Side-chain replacements in a minibinder against NifU

The target is the nitrogen fixation protein NifU from Ureaplasma.

Target sequence: MALSKDPLVLRSIIMEHYERPKYKLNQQQIEQLANHLTKHNKTESCIDDITIHLILENEMIKEVYFSGTGCAIATSSTDIICSSVLNSSIDQALNIIDNYLKMVSGDQYSEDHLNELIAFYNVKNQPNRIKCATIGIKTLKECLIDGR

Starting binder sequence: DPFRALFYRLLKAIENDADYDAFIDGLNEHAALRRRLAAGIDPRETERQLRRLFRRVERYVERKEREQQ

Co-folded model of the target and the binder:
């Protein structure tokens, strides 16, 4: 069953993942990671500057984190995608990512496995927020493809 | 954290898209100012801008709460 679309619940998800991200690392934490894959992107505005840190084991996502800076939407969406794909196969993670990208672009998508990512369903009506809502997710996609 | 409490008041007061935009824009401005503060960029001015943001969001929230009584 899909997560509730109660607006209060969805807004709380965004705020909590912005204020207290679980998968965001500082520089010291990054230096303590084992040898890992990275991908980096930033927006033309330079406000969103996201790096993904990925450790794969047998084509499974063993560890995934992000670092850098982002707006509230970029930070929360990146934190949630990290949580959503942890312990998934690369193919499972890419499916979640592709469905999320369809949702925020206004295309047909499946709500299955999106869970907290549903918090961004209304972004399709807010074109100025689409780049923030996708920079972390697209960076993770690039990292996964390179790690195949 | 006074900003956390304030943003929770705002998200409870949202009734329309304009209120939602005010909520997201407030969070984004807050994030930008915190980044400037962490980087040591113009700390006195950045602290002034944080106080102005807080008062602006607070006034918005208080107006919405009055309208909903």
């Amino acid at each position: 069953m899909a997560l509730s679309k109660d607006p209060l619940v969805l807004r709380s998800i965004i705020m909590e993942h912005y204020e207290r991200p679980k998968y965001k690392l500082n520089q010291q934490q990054i230096e303590q990671l084992a040898n890992h894959l990275t991908k980096h992107n930033k927006t033309e505005s330079c406000i969103d500057d996201i790096t993904i840190h990925l450790i794969l084991e047998n084509e499974m996502i063993k560890e995934v984190y992000f670092s850098g800076t982002g707006c509230a939407i970029a930070t929360s969406s990146t934190d949630i995608i990290c949580s959503s794909v942890l312990n998934s196969s690369i193919d499972q993670a890419l499916n979640i990512i592709d469905n999320y990208l369809k949702m925020v672009s206004g295309d047909q998508y499946s709500e299955d496995h999106l869970n907290e990512l549903i918090a961004f369903y209304n972004v399709k009506n807010q074109p100025n927020r689409i780049k923030c809502a996708t920079i972390g997710i697209k960076t993770l996609k690039e990292c996964l493809i390179d790690g195949r | 954290d006074p900003f956390r409490a304030l943003f929770y008041r705002l998200l409870k007061a949202i009734e329309n898209d304009a209120d939602y935009d005010a909520f997201i824009d407030g969070l984004n401005e807050h994030a930008a100012l915190r980044r400037r503060l962490a980087a040591g960029i113009d700390p006195r001015e950045t602290e002034r801008q944080l106080r102005r943001l807080f008062r602006r969001v607070e006034r918005y929230v208080e107006r919405k709460e009055r309208e909903q009584q």

All structures and outcomes here come from computational prediction, and none is measured.

Problem: What does I to E at position 14, in a binder loop, do to the starting design?

Solution: Predicted binding stays about the same, so the starting design remains the current lead. E14 rests against target R11 as the isoleucine does and adds a salt bridge to it, but binder L11 loses its backbone hydrogen bond to that arginine. The gain and the loss may cancel.

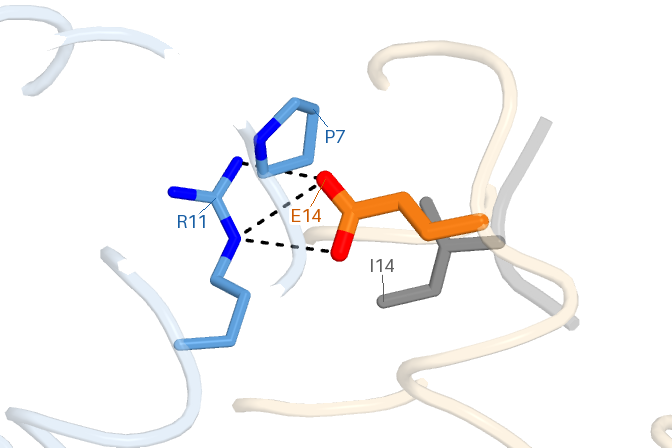
I to E at position 14, with the old side chain in gray, the new one in orange and target P7 and R11 in blue. Throughout, dashed lines are the polar contacts of just the one model drawn; the text goes by what most predictions agree on, which may be fewer bonds.

Problem: How does L to M at position 11, in the binder's first helix, fare?

Solution: The modelled interaction is essentially unchanged, and leucine stays. Methionine preserves the contacts with target L8 and R11, including the backbone hydrogen bond, and also reaches target S12. Either hydrophobic side chain seems to fill this space adequately.

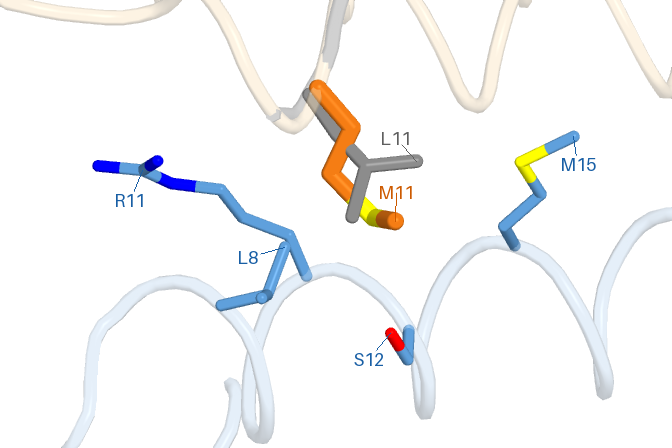
L to M at position 11, beside target L8, R11, S12 and M15.

Problem: What follows from I to D at position 24, in the binder's second helix?

Solution: The variant underperforms in silico and is dropped. Binder I24 sits against target I14, I73 and R129, a partly hydrophobic patch that probably suits a short, charged side chain poorly. The aspartate variant cannot be placed reliably, so this reading rests on the old contacts.

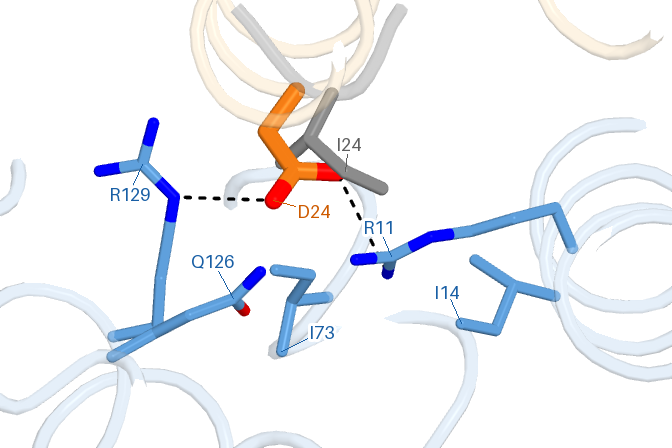
I to D at position 24, with target R11, I14, I73, Q126 and R129.

Problem: What is the effect of H to Y at position 30, further along that helix?

Solution: The replacement is predicted to weaken binding, and histidine is retained. Binder H30 forms a hydrogen bond with target Y18. The longer tyrosine may be unable to match that geometry, though the variant's structure is too uncertain to show this.

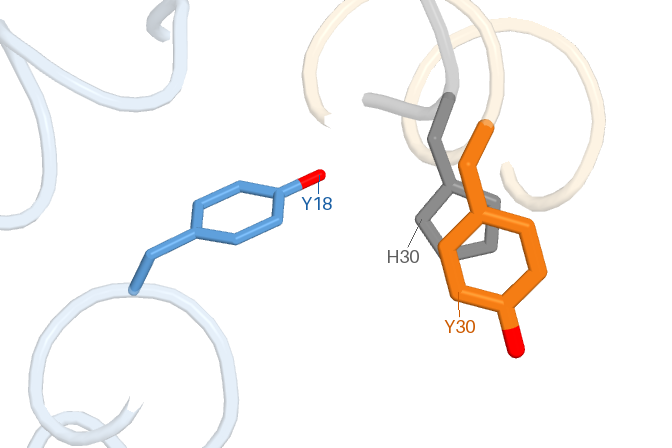
H to Y at position 30, next to target Y18.

Problem: How does the binder respond to L to Q at position 11?

Solution: The modelled interaction gets weaker, so the current lead stands. No dependable arrangement of the complex emerges. Since leucine and methionine both serve here and the similarly sized but polar glutamine does worse, the surface at target L8 and R11 appears to prefer a nonpolar partner.

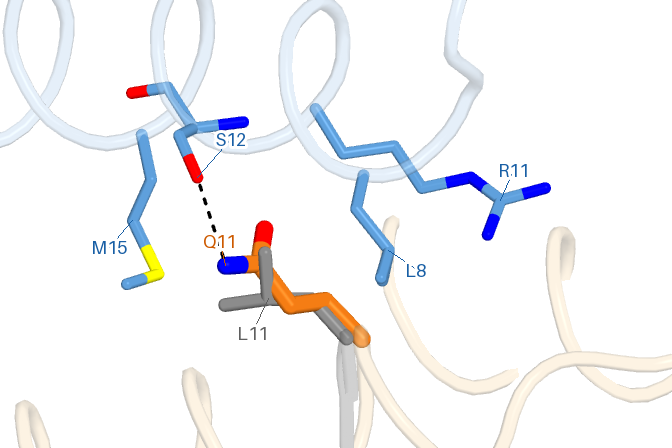
L to Q at position 11, among target L8, R11, S12 and M15.

Problem: What happens with R to E at position 4, in the binder's first helix?

Solution: The variant ties with the current lead in silico and is not adopted. Binder R4 makes salt bridges with target E16 and E19 but lies near the like charge of target R20. Glutamate reverses this, pairing with R20 while sitting close to E19, and both side chains touch target M15. This mixed patch seems to offer either charge some attraction and some repulsion.

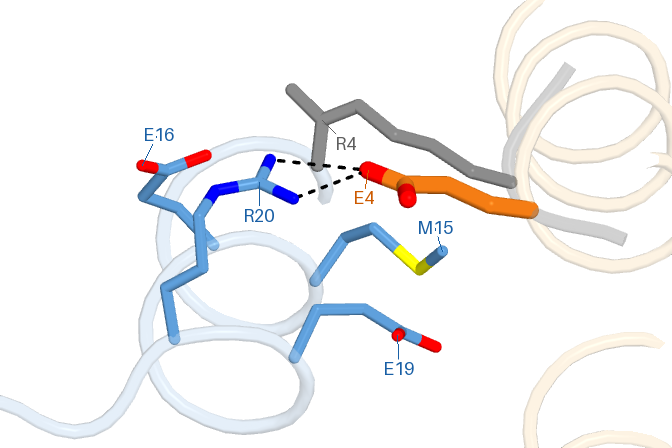
R to E at position 4, with target M15, E16, E19 and R20.

Problem: What comes of D to Q at position 17, early in the binder's second helix?

Solution: This is predicted to strengthen binding, and the variant becomes the current lead. The aspartate has no consistent contact with the target, whereas glutamine grazes target N122 and Q126. Meanwhile binder F23 loses touch with target R11. A longer, neutral amide may suit its polar neighbours, but such light contacts explain the gain only in part.

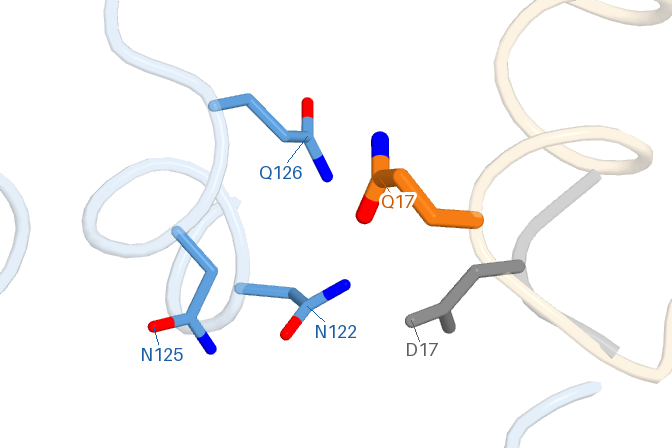
D to Q at position 17, near target N122, N125 and Q126.

Problem: How does F to W at position 23, in the same helix, compare?

Solution: It outperforms the current lead in silico and is carried forward with Q17. Where the phenylalanine touches only target M15, tryptophan spans target R11, I14 and M15. The larger ring probably buries more nonpolar surface, enough to outweigh the loss of the hydrogen bond between binder Y8 and target E16.

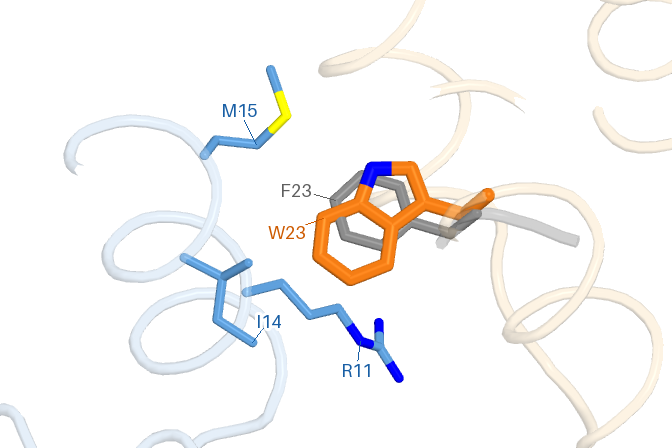
F to W at position 23, beside target R11, I14 and M15.

Problem: What does D to K at position 21, also in the second helix, do?

Solution: The modelled interaction gets much weaker, and the replacement is discarded. Binder D21 forms a salt bridge with target R129. Lysine would remove that pairing and bring a positive charge toward the arginine, a likely cause, although the variant has no trustworthy bound structure.

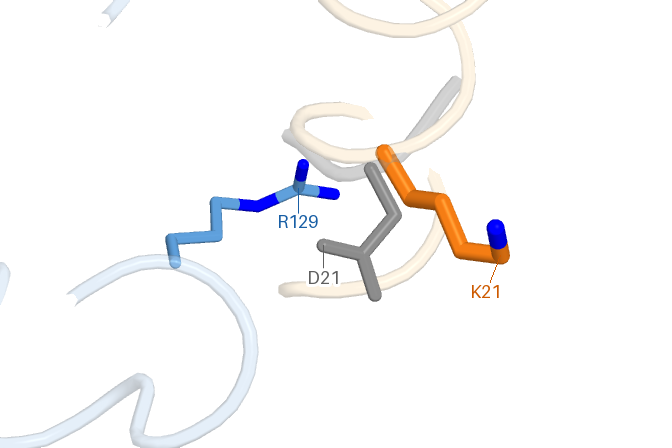
D to K at position 21, with target R129.

Problem: Where does A to I at position 31, in the binder's second helix, leave the design?

Solution: Predicted binding holds level, and the current lead is unchanged. Alanine lies against target Y18 and makes a backbone hydrogen bond to it. Isoleucine gives up that bond while extending its contact from Y18 to target C71 and A72, apparently an even trade.

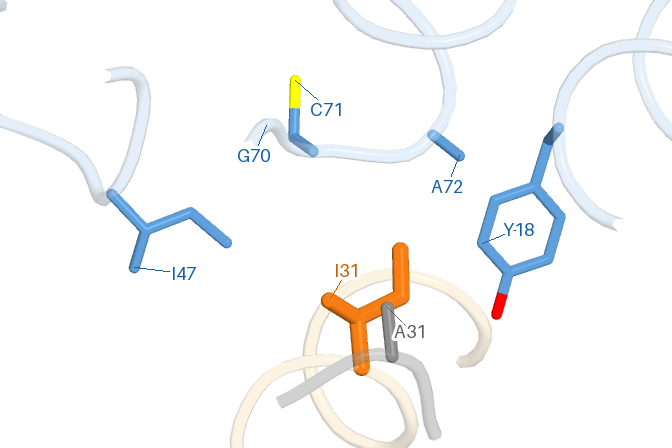
A to I at position 31, among target Y18, I47, G70, C71 and A72.

Problem: What is the result of D to L at position 21?

Solution: The variant underperforms by a wide margin in silico, so aspartate stays. Its position on the target is uncertain, but leucine cannot form a salt bridge with target R129. Because a neutral side chain and a positive one both cost so much, the negative charge itself probably matters.

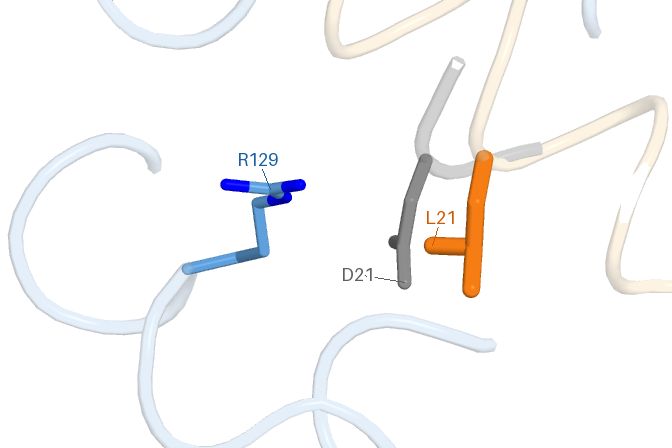
D to L at position 21, near target R129.

Problem: How does A to G at position 31 turn out?

Solution: It is predicted to strengthen binding greatly, and G31 joins Q17 and W23 in the current lead. Glycine only brushes target Y18, without alanine's backbone hydrogen bond, while binder Q17 now settles against target Q126. The local contacts do not explain the gain. Glycine may let the helix seat differently, but simple crowding is an unlikely account, since the bulkier isoleucine is tolerated.

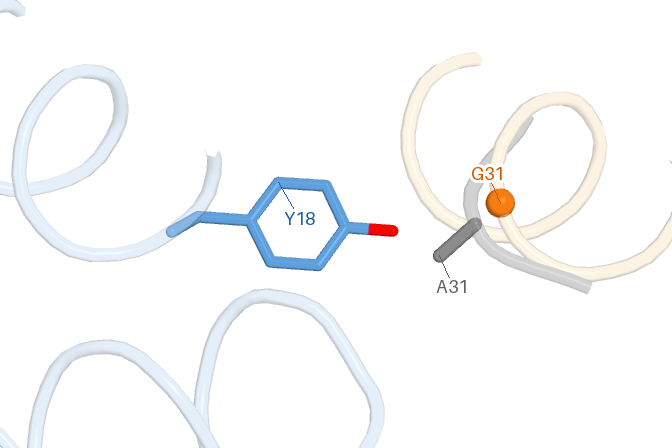
A to G at position 31, next to target Y18.

Problem: What does I to D at position 24 do in a binder that now carries Q17, W23 and G31?

Solution: The modelled interaction becomes far weaker, and isoleucine is kept. Binder I24 touches target I73 and R129, whereas aspartate gains a salt bridge to R129 and loses I73. Binder Y20 also meets R129, but binder D25 loses its own bridge to it, so the charge pairing merely moves. The backbone hydrogen bond from binder L11 to target R11 and the contact of binder Q17 with target Q126 disappear too. As in the earlier trial, charge seems a poor substitute for hydrophobic contact here.

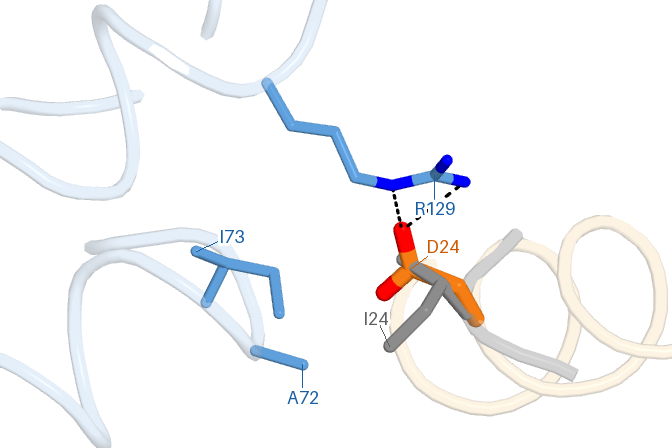
I to D at position 24, with target A72, I73 and R129.

Problem: And what about I to W at position 24?

Solution: This variant underperforms heavily in silico and is set aside. Tryptophan keeps target I73 and R129 and also reaches target I14 and A72, yet binder Q17 comes away from target Q126. The bulky ring may shift the helix off its preferred seat, so touching more residues need not mean a better fit.

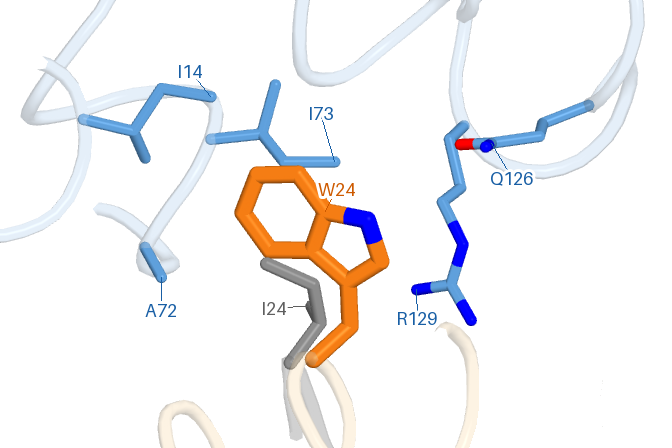
I to W at position 24, among target I14, A72, I73, Q126 and R129.

Problem: What changes with Q to M at position 17?

Solution: The replacement is predicted to weaken binding sharply, and glutamine remains. Its contact with target Q126 gives way to a backbone hydrogen bond between M17 and target R11. Binder R4 leaves target E16, E19 and R20, while binder E15 meets target M15 and binder R34 pairs with target E19. Such scattered changes suggest that the whole binder shifts, perhaps because the polar amide helps hold it in place.

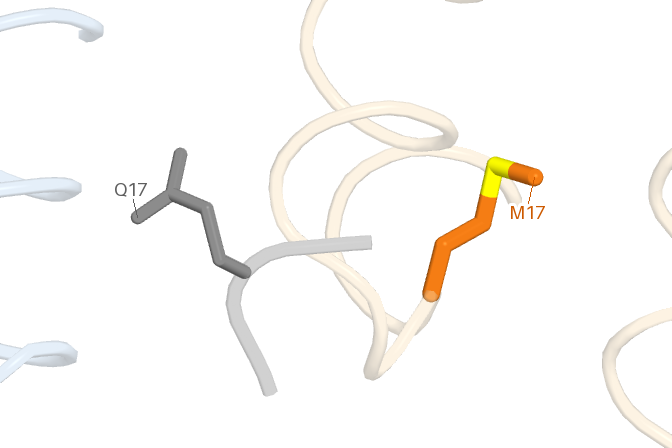
Q to M at position 17, with the old binder laid onto the new pose and no target residue close enough to draw.

Problem: How does K to P at position 12, in the binder's first helix, affect the design?

Solution: The modelled interaction is about as strong as before, and lysine stays. Both side chains touch target L8, and with proline, binder I14 gains a backbone hydrogen bond to target R11. Proline usually disrupts helices, but it may be tolerated this close to the helix's end.

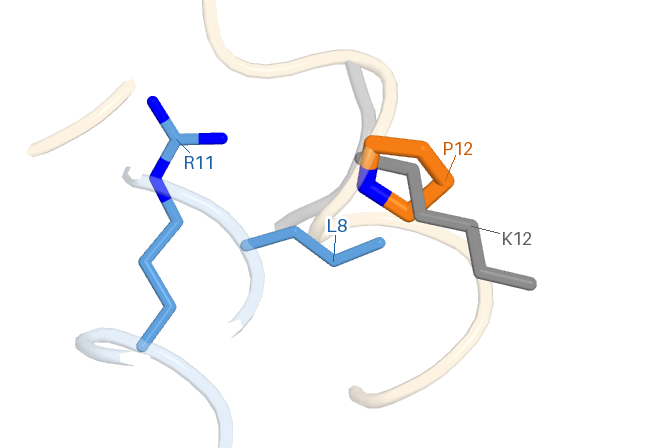
K to P at position 12, beside target L8 and R11.

The best design overall combines D to Q at position 17, F to W at position 23 and A to G at position 31. It far outperforms the start in silico, and its interface is predicted with confidence.

Final binder sequence: DPFRALFYRLLKAIENQADYDAWIDGLNEHGALRRRLAAGIDPRETERQLRRLFRRVERYVERKEREQQ

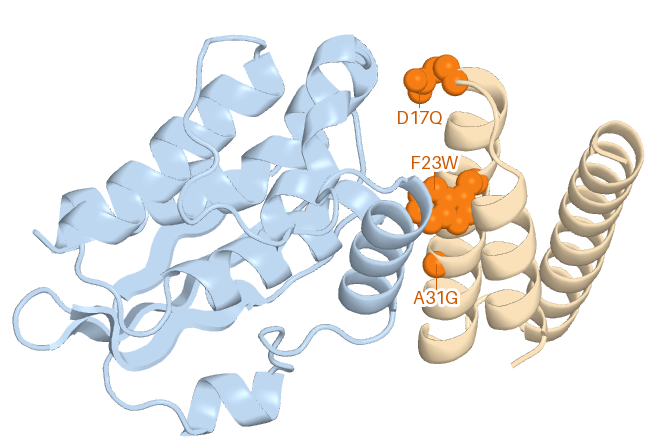
The whole final complex, with the target in pale blue, the binder in pale orange and the side chains that differ from the start as orange spheres.

The predictions favor a binder that covers the target's nonpolar surface with well-sized hydrophobic side chains. That means tryptophan at position 23 across target R11, I14 and M15, isoleucine at 24 against target I73 and R129, and leucine or methionine at 11 beside target R11. Around these they favor aspartate at 21 to pair with target R129, glutamine at 17 against target Q126, and glycine at 31 near target Y18. In the final model, binder F7 and Y8 also cover target M15, binder D25 pairs with target R129, and binder L27 and N28 meet the surface formed by target Y18, C71 and A72, though no trial tests these positions.

The replacements tried at binder positions 4, 12 and 14 make little predicted difference. The predictions disfavor removing the acid at 21, placing aspartate or a bulky ring at 24, and using glutamine at 11, methionine at 17 or tyrosine at 30.